# Fitting a nanobody to a Bacilli transcriptional regulator

A surface rich in small residues gives a binder little to grip. On this transcriptional regulator from Bacilli, the site combined helices and loops, with alanine and glycine set among greasy, polar and charged side chains. The problem was to cover the nonpolar patches without stranding the polar groups.

Target sequence (possibly a single domain): MQGDGTLKKRYDYLDNEEQVLEKKVQEMQARLDFLRFKKWYYKTSVEAGTEAIHFTPGTNFVDPTTHDQYKEKLRETSDIHDLIDL

Starting nanobody: QVQLVESGGGPVEAGGSLRLSCAASGRTSSNYVMAWFRQAPGKEREFLSVLLVSVGLSSIADSVKGRFTMSRDPAKITVYLQMNGLKPEDTAVYYCAARRVGYYYPASDPEKYDDWGQGTQVTVSS

Here is the predicted structure of the unmutated complex.
């Protein structure tokens, strides 16, 4: 029997479930964003014929500014799939 | 296809610097890969560098890293090869090459480039 005496407990349950779900959505969005950056990284590598266009000159390490370069192009793009799809 | 015109070659003393230019004309767009190669007498064509025009990013072959850099004019399809610390073994004909994006091809494979300049001679005296 749930009468009005359980309303606060029912609200508190849903409030907690909302907080848990919001955190999961944020985590999934962060993973999607990272995947999209990786797609751009490898798309441009395929187009150039080498991953080395992303390396710090004189090294075989990815340049630390590479993600910032992606974000700059992303800001200029109206359809993200034009940027990240082959 | 594009027409490529190289300039900036010539004689230079060892330790000197030279800047080659390659101007592209014709059907130009940002959908190109541009590259520099060189060929010394009796040698195979050697890959030096590649640039993806759409993003302005480039790579330099290990044999000349630290001495050569590739860049572009952001306003047009013109690429440069800056050569510093030149040595007699850098004596060669230097070629600019271009191809369209759209397929994966190794950057270093000269047979995958559709358009070539006539080449410019660089001669480094000791």
């Amino acid at each position: 029997m749930q009468g009005d005496g359980t309303l606060k407990k029912r609200y508190d349950y849903l409030d907690n479930e909302e907080q848990v779900l919001e955190k999961k959505v944020q985590e999934m969005q962060a993973r999607l964003d990272f995947l999209r950056f990786k797609k751009w990284y490898y798309k441009t590598s395929v187009e150039a014929g080498t991953e080395a266009i992303h390396f710090t000159p004189g090294t075989n390490f990815v340049d630390p500014t590479t993600h910032d370069q992606y974000k700059e192009k992303l800001r200029e793009t109206s359809d993200i799939h034009d940027l990240i799809d082959l | 296809q594009v027409q490529l015109v190289e300039s900036g070659g010539g004689p230079v003393e060892a330790g000197g610097s030279l800047r080659l230019s390659c101007a592209a004309s014709g059907r130009t767009s940002s959908n190109y890969v541009m590259a520099w190669f060189r060929q010394a007498p009796g040698k195979e064509r050697e890959f030096l560098s590649v640039l993806l025009v759409s993003v302005g990013l480039s790579s330099i072959a290990d044999s000349v890293k630290g001495r050569f850099t590739m860049s572009r004019d952001p306003a047009k399809i013109t690429v440069y090869l800056q050569m510093n610390g030149l040595k007699p073994e850098d004596t060669a004909v230097y070629y600019c090459a271009a191809r369209r994006v759209g397929y994966y091809y190794p950057a270093s494979d000269p047979e995958k480039y559709d358009d070539w300049g006539q080449g410019t001679q660089v001669t480094v005296s000791s």

Numbering is sequential along each chain, not by an antibody scheme. Nothing was measured in a lab: structures were predicted, and each effect was judged by the model's score for the interface. Every variant was made from, and compared with, the best so far, called the working design.

## S54A

Binder S54, in CDR2, hydrogen-bonded through its backbone to target K73. With alanine, predicted affinity decreased, and no reliable pose emerged. Alanine keeps the backbone, so the serine hydroxyl may have helped indirectly.

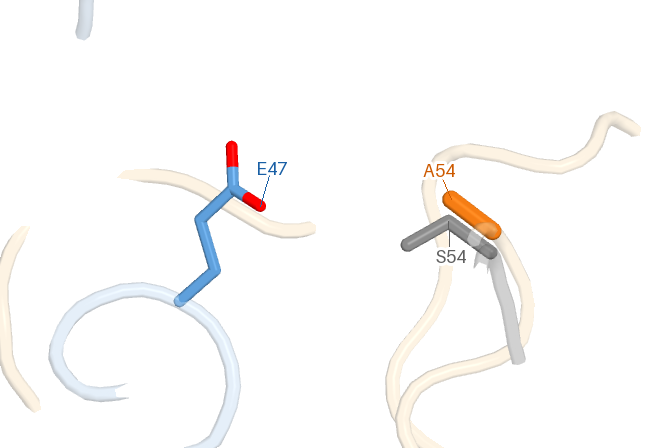
S54A near target E47, with the old side chain gray, the new one orange and target residues blue. Dashes in these pictures mark polar contacts in a single prediction; only those that persist from model to model count as bonds in the text.

## Y105R

Y105, in CDR3, only grazed target A48 and G49. The arginine variant was superior by the score and became the working design. R105 was equally peripheral, and binder R72 now approached the like-charged target K73, so the contacts do not explain the gain.

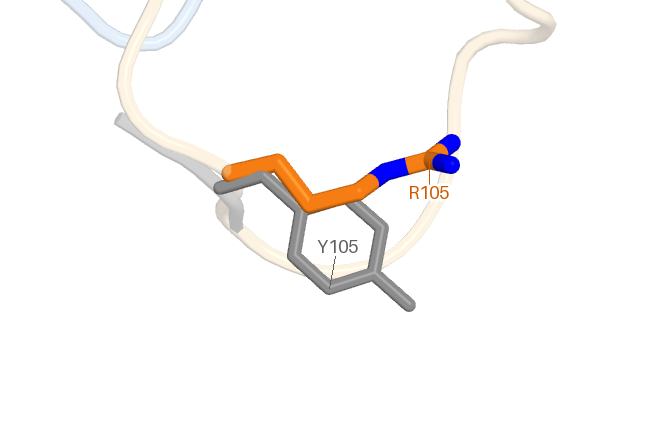
Y105R, with no target residue close enough to draw.

## V101N and A107S

In CDR3, V101 rested against target E47, while A107 lay on target G49 and T50, sharing a backbone hydrogen bond with G49. The pair was predicted to bind far more weakly. The model could not place it confidently, and either polar replacement might have disturbed the packing.

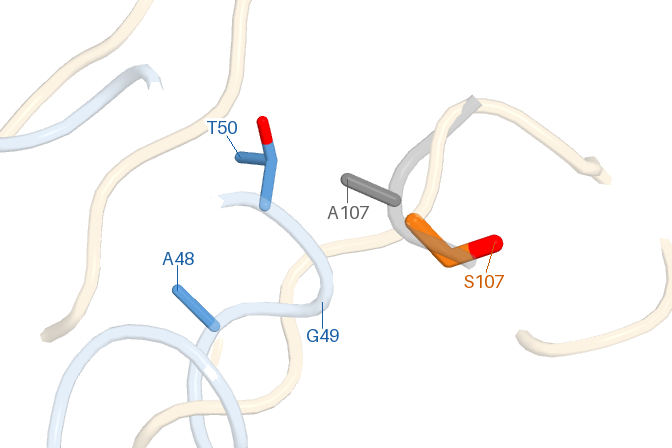
A107S laid onto the earlier design's pose, beside target A48, G49 and T50.

## V101Y

Here only V101, the neighbor of target E47, changed. Predicted affinity fell sharply, leaving no trustworthy pose. An aromatic ring may be too large for the space valine filled.

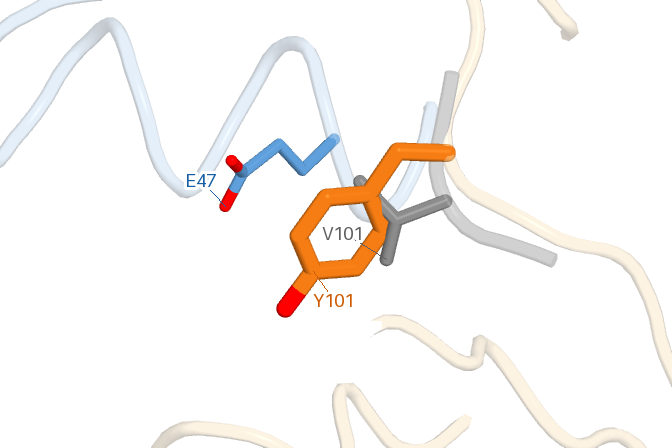
V101Y beside target E47.

## R105T

Binder R105 brushed target A48 and G49. Threonine made a poorer predicted binder. It brushed the same residues, but binder Y104 lost its contact with G49, suggesting that position 105 influences how the loop sits.

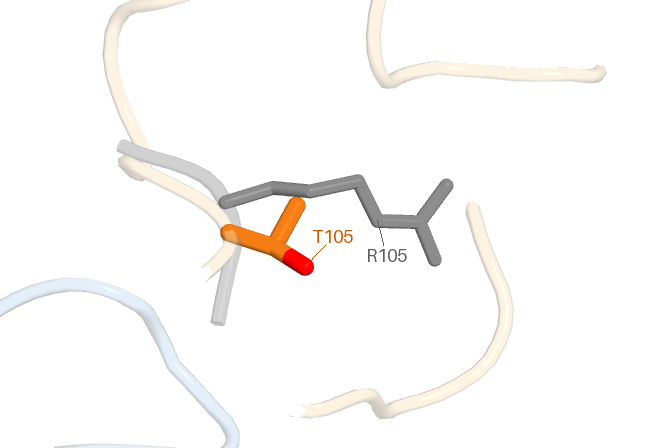
R105T, with no target residue within drawing range.

## S59I and Y104G

S59, in CDR2, lay against target A52 and I53, and Y104, in CDR3, covered target V46 and G49. This variant was far inferior by the score and had no dependable pose. Added bulk at 59, the missing ring at 104, or both could be responsible.

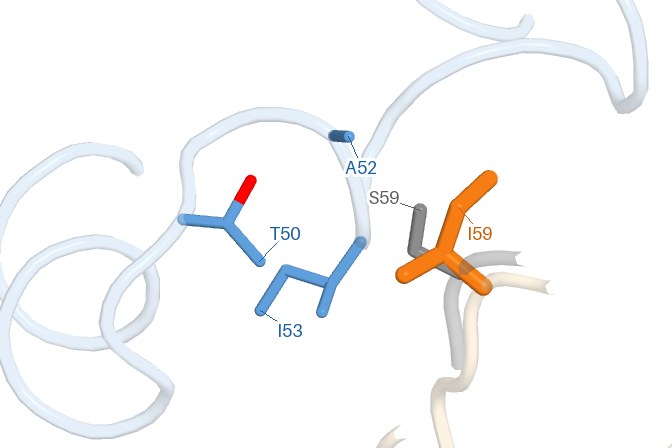
S59I near target T50, A52 and I53.

## L52I and V101R

L52, in CDR2, nestled among target T44, E47, A48 and I53, and V101 also met E47. Predicted affinity dropped steeply. Arginine could in principle pair with the glutamate, but no credible pose supported that, and the two effects could not be separated here.

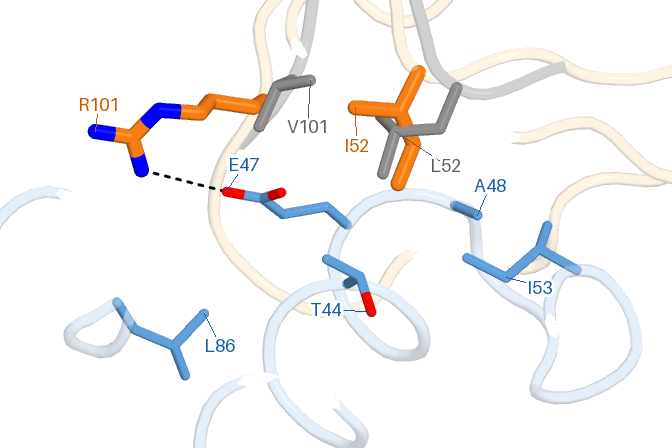
L52I and V101R with target T44, E47, A48, I53 and L86.

## Y104G

This replacement alone removed the ring over target V46 and G49. The variant was predicted to bind more weakly. G104 made no lasting contact, and binder L57 slipped off target I53. The ring probably supplies useful packing, while glycine may also loosen the loop.

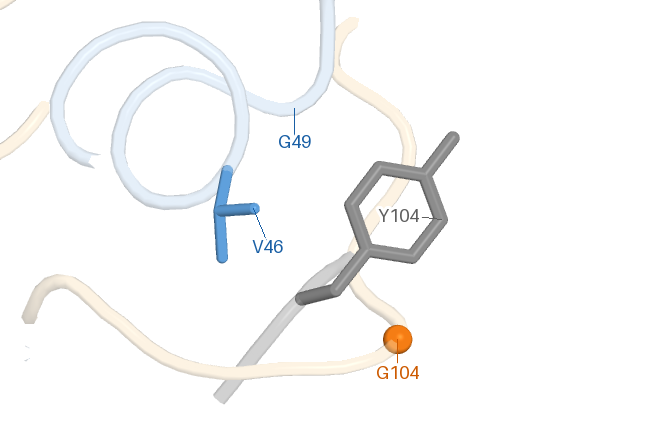
Y104G beside target V46 and G49.

## G102I and Y104S

Binder G102 had no consistent target contact, whereas Y104 lay across target V46 and G49. The result was a much poorer predicted binder, without a convincing pose. Besides the loss of the ring, isoleucine may have blocked a loop shape that glycine allows.

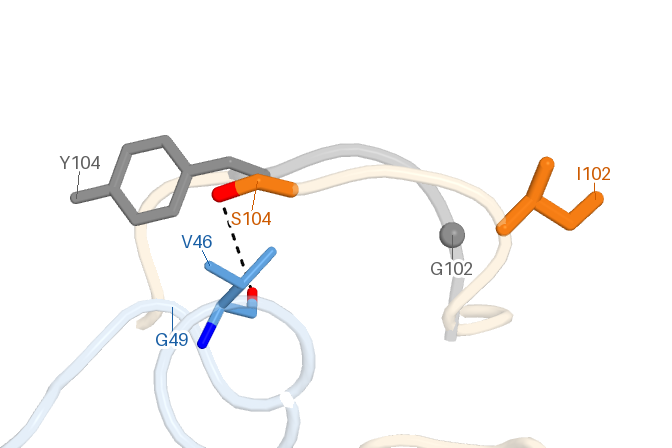
G102I and Y104S near target V46 and G49.

## L52W

Tryptophan replaced the leucine seated among target T44, E47, A48 and I53. By the score it was far inferior, and its placement was uncertain. The double ring probably overfilled the space.

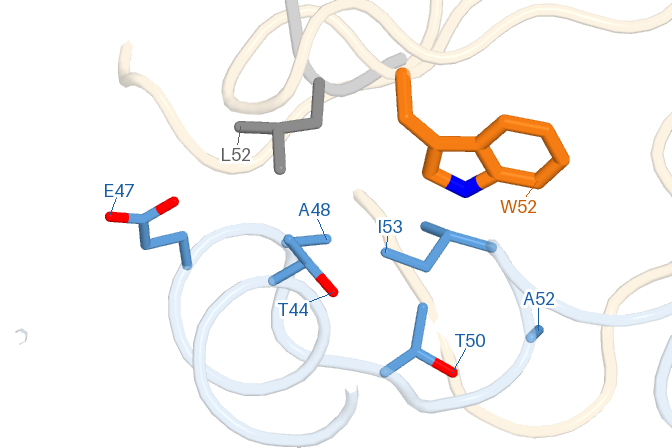
L52W among target T44, E47, A48, T50, A52 and I53.

## L52I

The same leucine, touching target T44, E47, A48 and I53, became its isomer. Predicted affinity decreased greatly, again with no reliable pose. Isoleucine matches leucine in size but branches nearer the backbone, so shape appears to matter here.

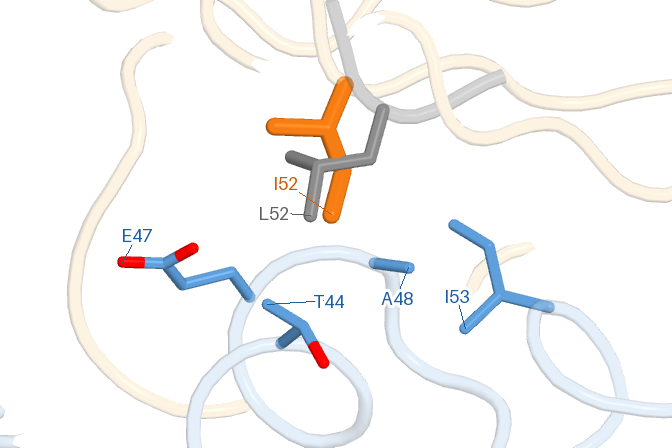
L52I among target T44, E47, A48 and I53.

## L57N and S59A

In the working design's CDR2, L57 leaned on target I53, and S59 on target A52 and I53. The variant was predicted to bind more tightly, and both replacements were carried forward.

N57 still touched I53 and added hydrogen bonds to its backbone and to target H54 and Q69, while A59 kept serine's contacts. Binder V55 gained packing on target W40 and T44, binder L52 released target A48, and binder R72 left target K73. An amide can both donate and accept hydrogen bonds, which plausibly suited this polar spot, though neither replacement was tried alone.

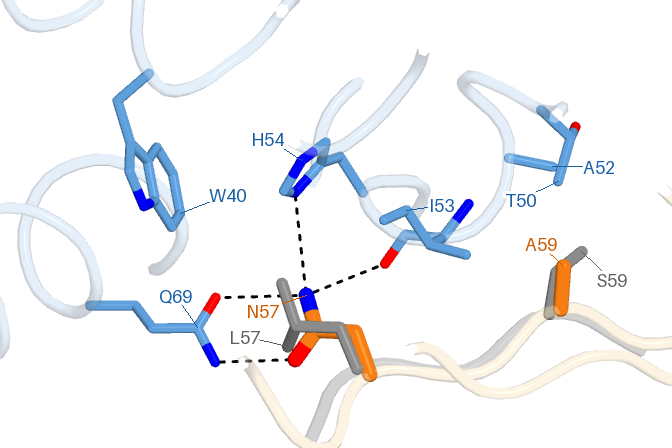
L57N and S59A with target W40, T50, A52, I53, H54 and Q69.

## V55I and Y103R

V55, in CDR2, sat against target W40 and T44, while Y103, in CDR3, skimmed target V46. Predicted affinity increased, making this the working design. I55 kept those contacts, reached target K73 and formed a backbone hydrogen bond to target Q69. R103 had no stable contact. Isoleucine's extra carbon may have filled a gap, although the gain belongs to the pair.

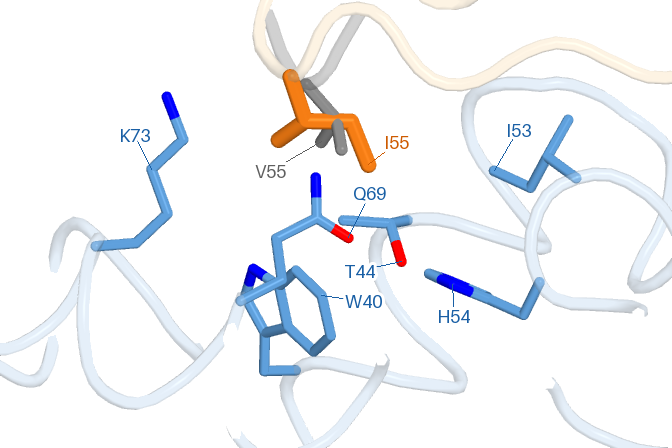
V55I near target W40, T44, I53, H54, Q69 and K73.

## A59S and Y104S

Binder A59 touched target A52 and I53, and Y104 covered target V46 and G49. The double serine variant was inferior by the score. S59 preserved alanine's contacts, but S104 only grazed V46, making the lost ring the likelier cause.

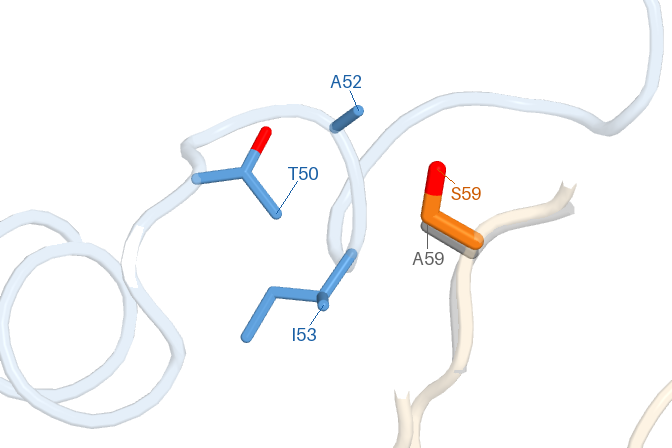
A59S beside target T50, A52 and I53.

## V50Y and Y104Q

Binder V50, in CDR2, lightly touched target A48, T50 and I53, while Y104 rested on target V46 and G49. A large decrease in predicted affinity followed, and no pose was dependable. Tyrosine may have crowded the interface at 50, compounding the loss at 104.

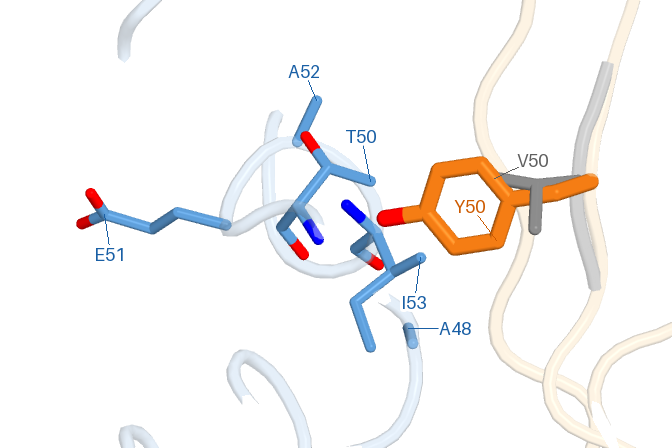
V50Y laid onto the earlier design's pose, near target A48, T50, E51, A52 and I53.

## V33I and I55V

V33, in CDR1, skimmed target E47 and A48. I55 contacted target W40, T44 and K73, with a backbone bond to Q69. This was a far poorer predicted binder. I33 packed against E47, but V55 lost K73 and Q69, and binder R99 lost its hydrogen bond to the target A48 backbone. Shortening 55 and crowding at 33 may both have contributed.

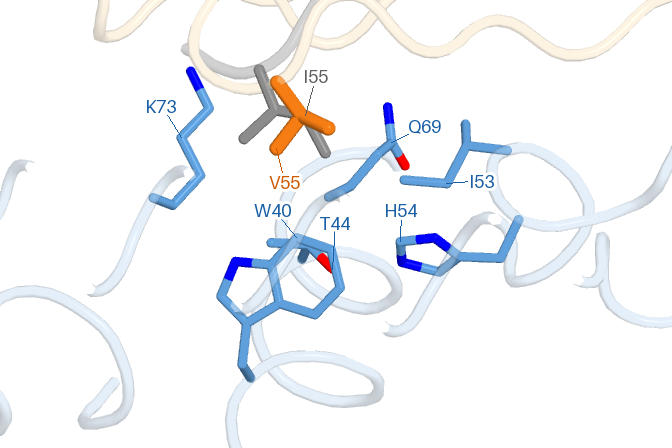
I55V near target W40, T44, I53, H54, Q69 and K73.

## S54Y and A107R

Binder S54 now only brushed target E47 and K73, while A107 lay on target G49 and T50, backbone-bonded to G49. The variant was predicted to bind much more weakly.

Y54 packed on and hydrogen-bonded to E47, with a backbone bond to K73, and R107 kept the packing and bonded to T50. However, the G49 backbone bond vanished, as did binder R99's bond to target A48 and binder L52's contact with target I53. The larger side chains may have made their bonds at the expense of a close fit.

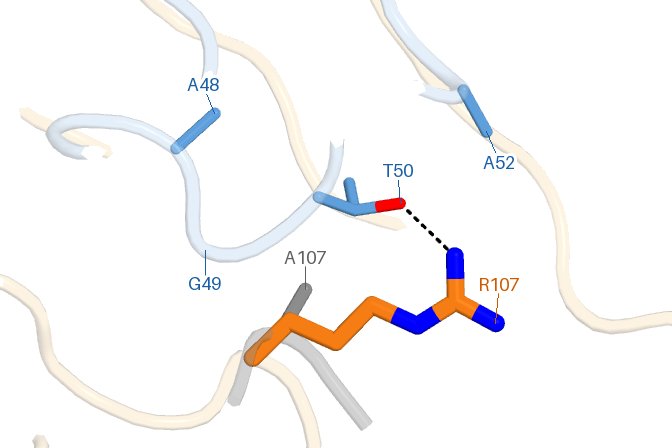
A107R beside target A48, G49, T50 and A52.

## A59W and Y104Q

Binder A59 met target A52 and I53, and Y104 met target V46 and G49. Predicted affinity went down. W59 additionally reached target F55, but Q104 hardly touched V46, and the binder's framework K65 left target G58. The new contact apparently did not offset these losses.

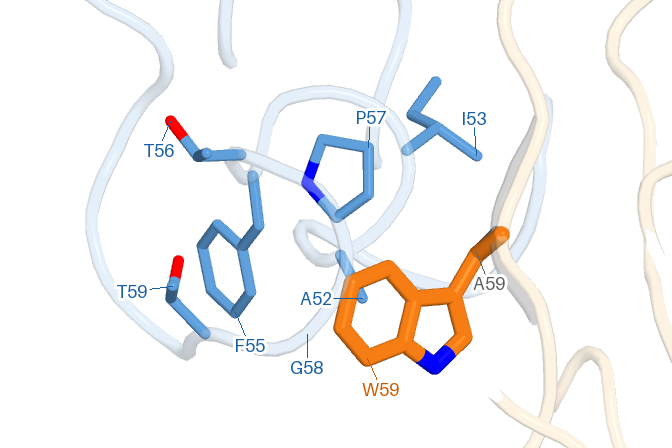
A59W near target A52, I53 and F55 through T59.

## S54P and A107S

Binder S54 grazed target E47 and K73, and A107 packed on target G49 and T50, with its backbone bond to G49. The score ranked this variant as inferior. P54 brushed only K73, S107 lost T50 and the backbone bond, and binder R72 again neared target K73. The lost bond, charge repulsion or proline's rigidity could each have mattered.

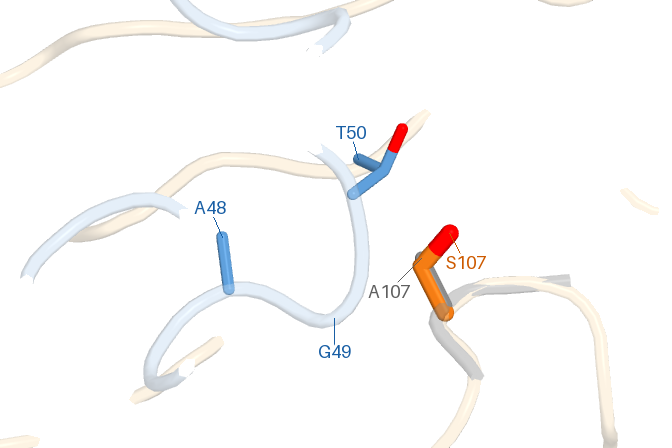
A107S beside target A48, G49 and T50.

## The final design

The best design combined Y105R, L57N, S59A, V55I and Y103R. It was far superior to the start by the score, though its predicted interface was only moderately confident.

Final sequence: QVQLVESGGGPVEAGGSLRLSCAASGRTSSNYVMAWFRQAPGKEREFLSVLLVSIGNSAIADSVKGRFTMSRDPAKITVYLQMNGLKPEDTAVYYCAARRVGRYRPASDPEKYDDWGQGTQVTVSS

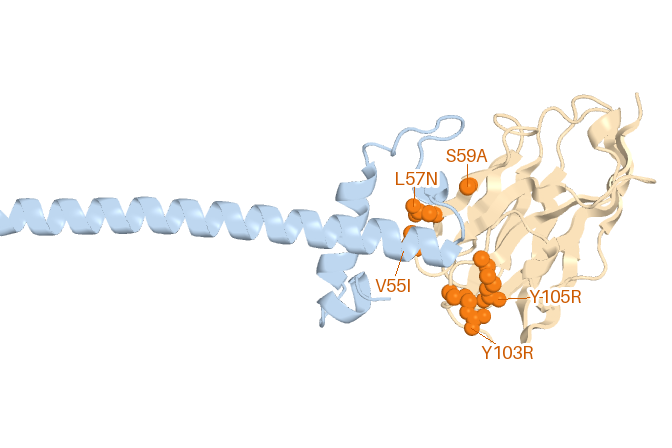
The final complex, with the target pale blue, the binder pale orange and side chains differing from the start as orange spheres.

## What this target wants

In CDR2, the predictions favor closely fitted nonpolar side chains: leucine at 52 against target T44, E47 and I53, and isoleucine at 55 against W40, T44 and K73. They also favor asparagine at 57, bonding to target Q69 and the I53 backbone, with alanine at 59 on target A52 and I53. The choices at 55, 57 and 59 rest on paired replacements.

In CDR3, they favor compact valine at 101 against target E47 and tyrosine at 104 over V46 and G49. The target's exposed backbone is met by binder R99 at E47 and A48, and by a small alanine at 107 at G49. Arginine is preferred at 105, for unclear reasons.

The predictions argue against isoleucine or tryptophan at 52, tyrosine at 101, alanine at 54, removing the ring at 104, and bulky additions that gain contacts while displacing hydrogen bonds to the target's backbone.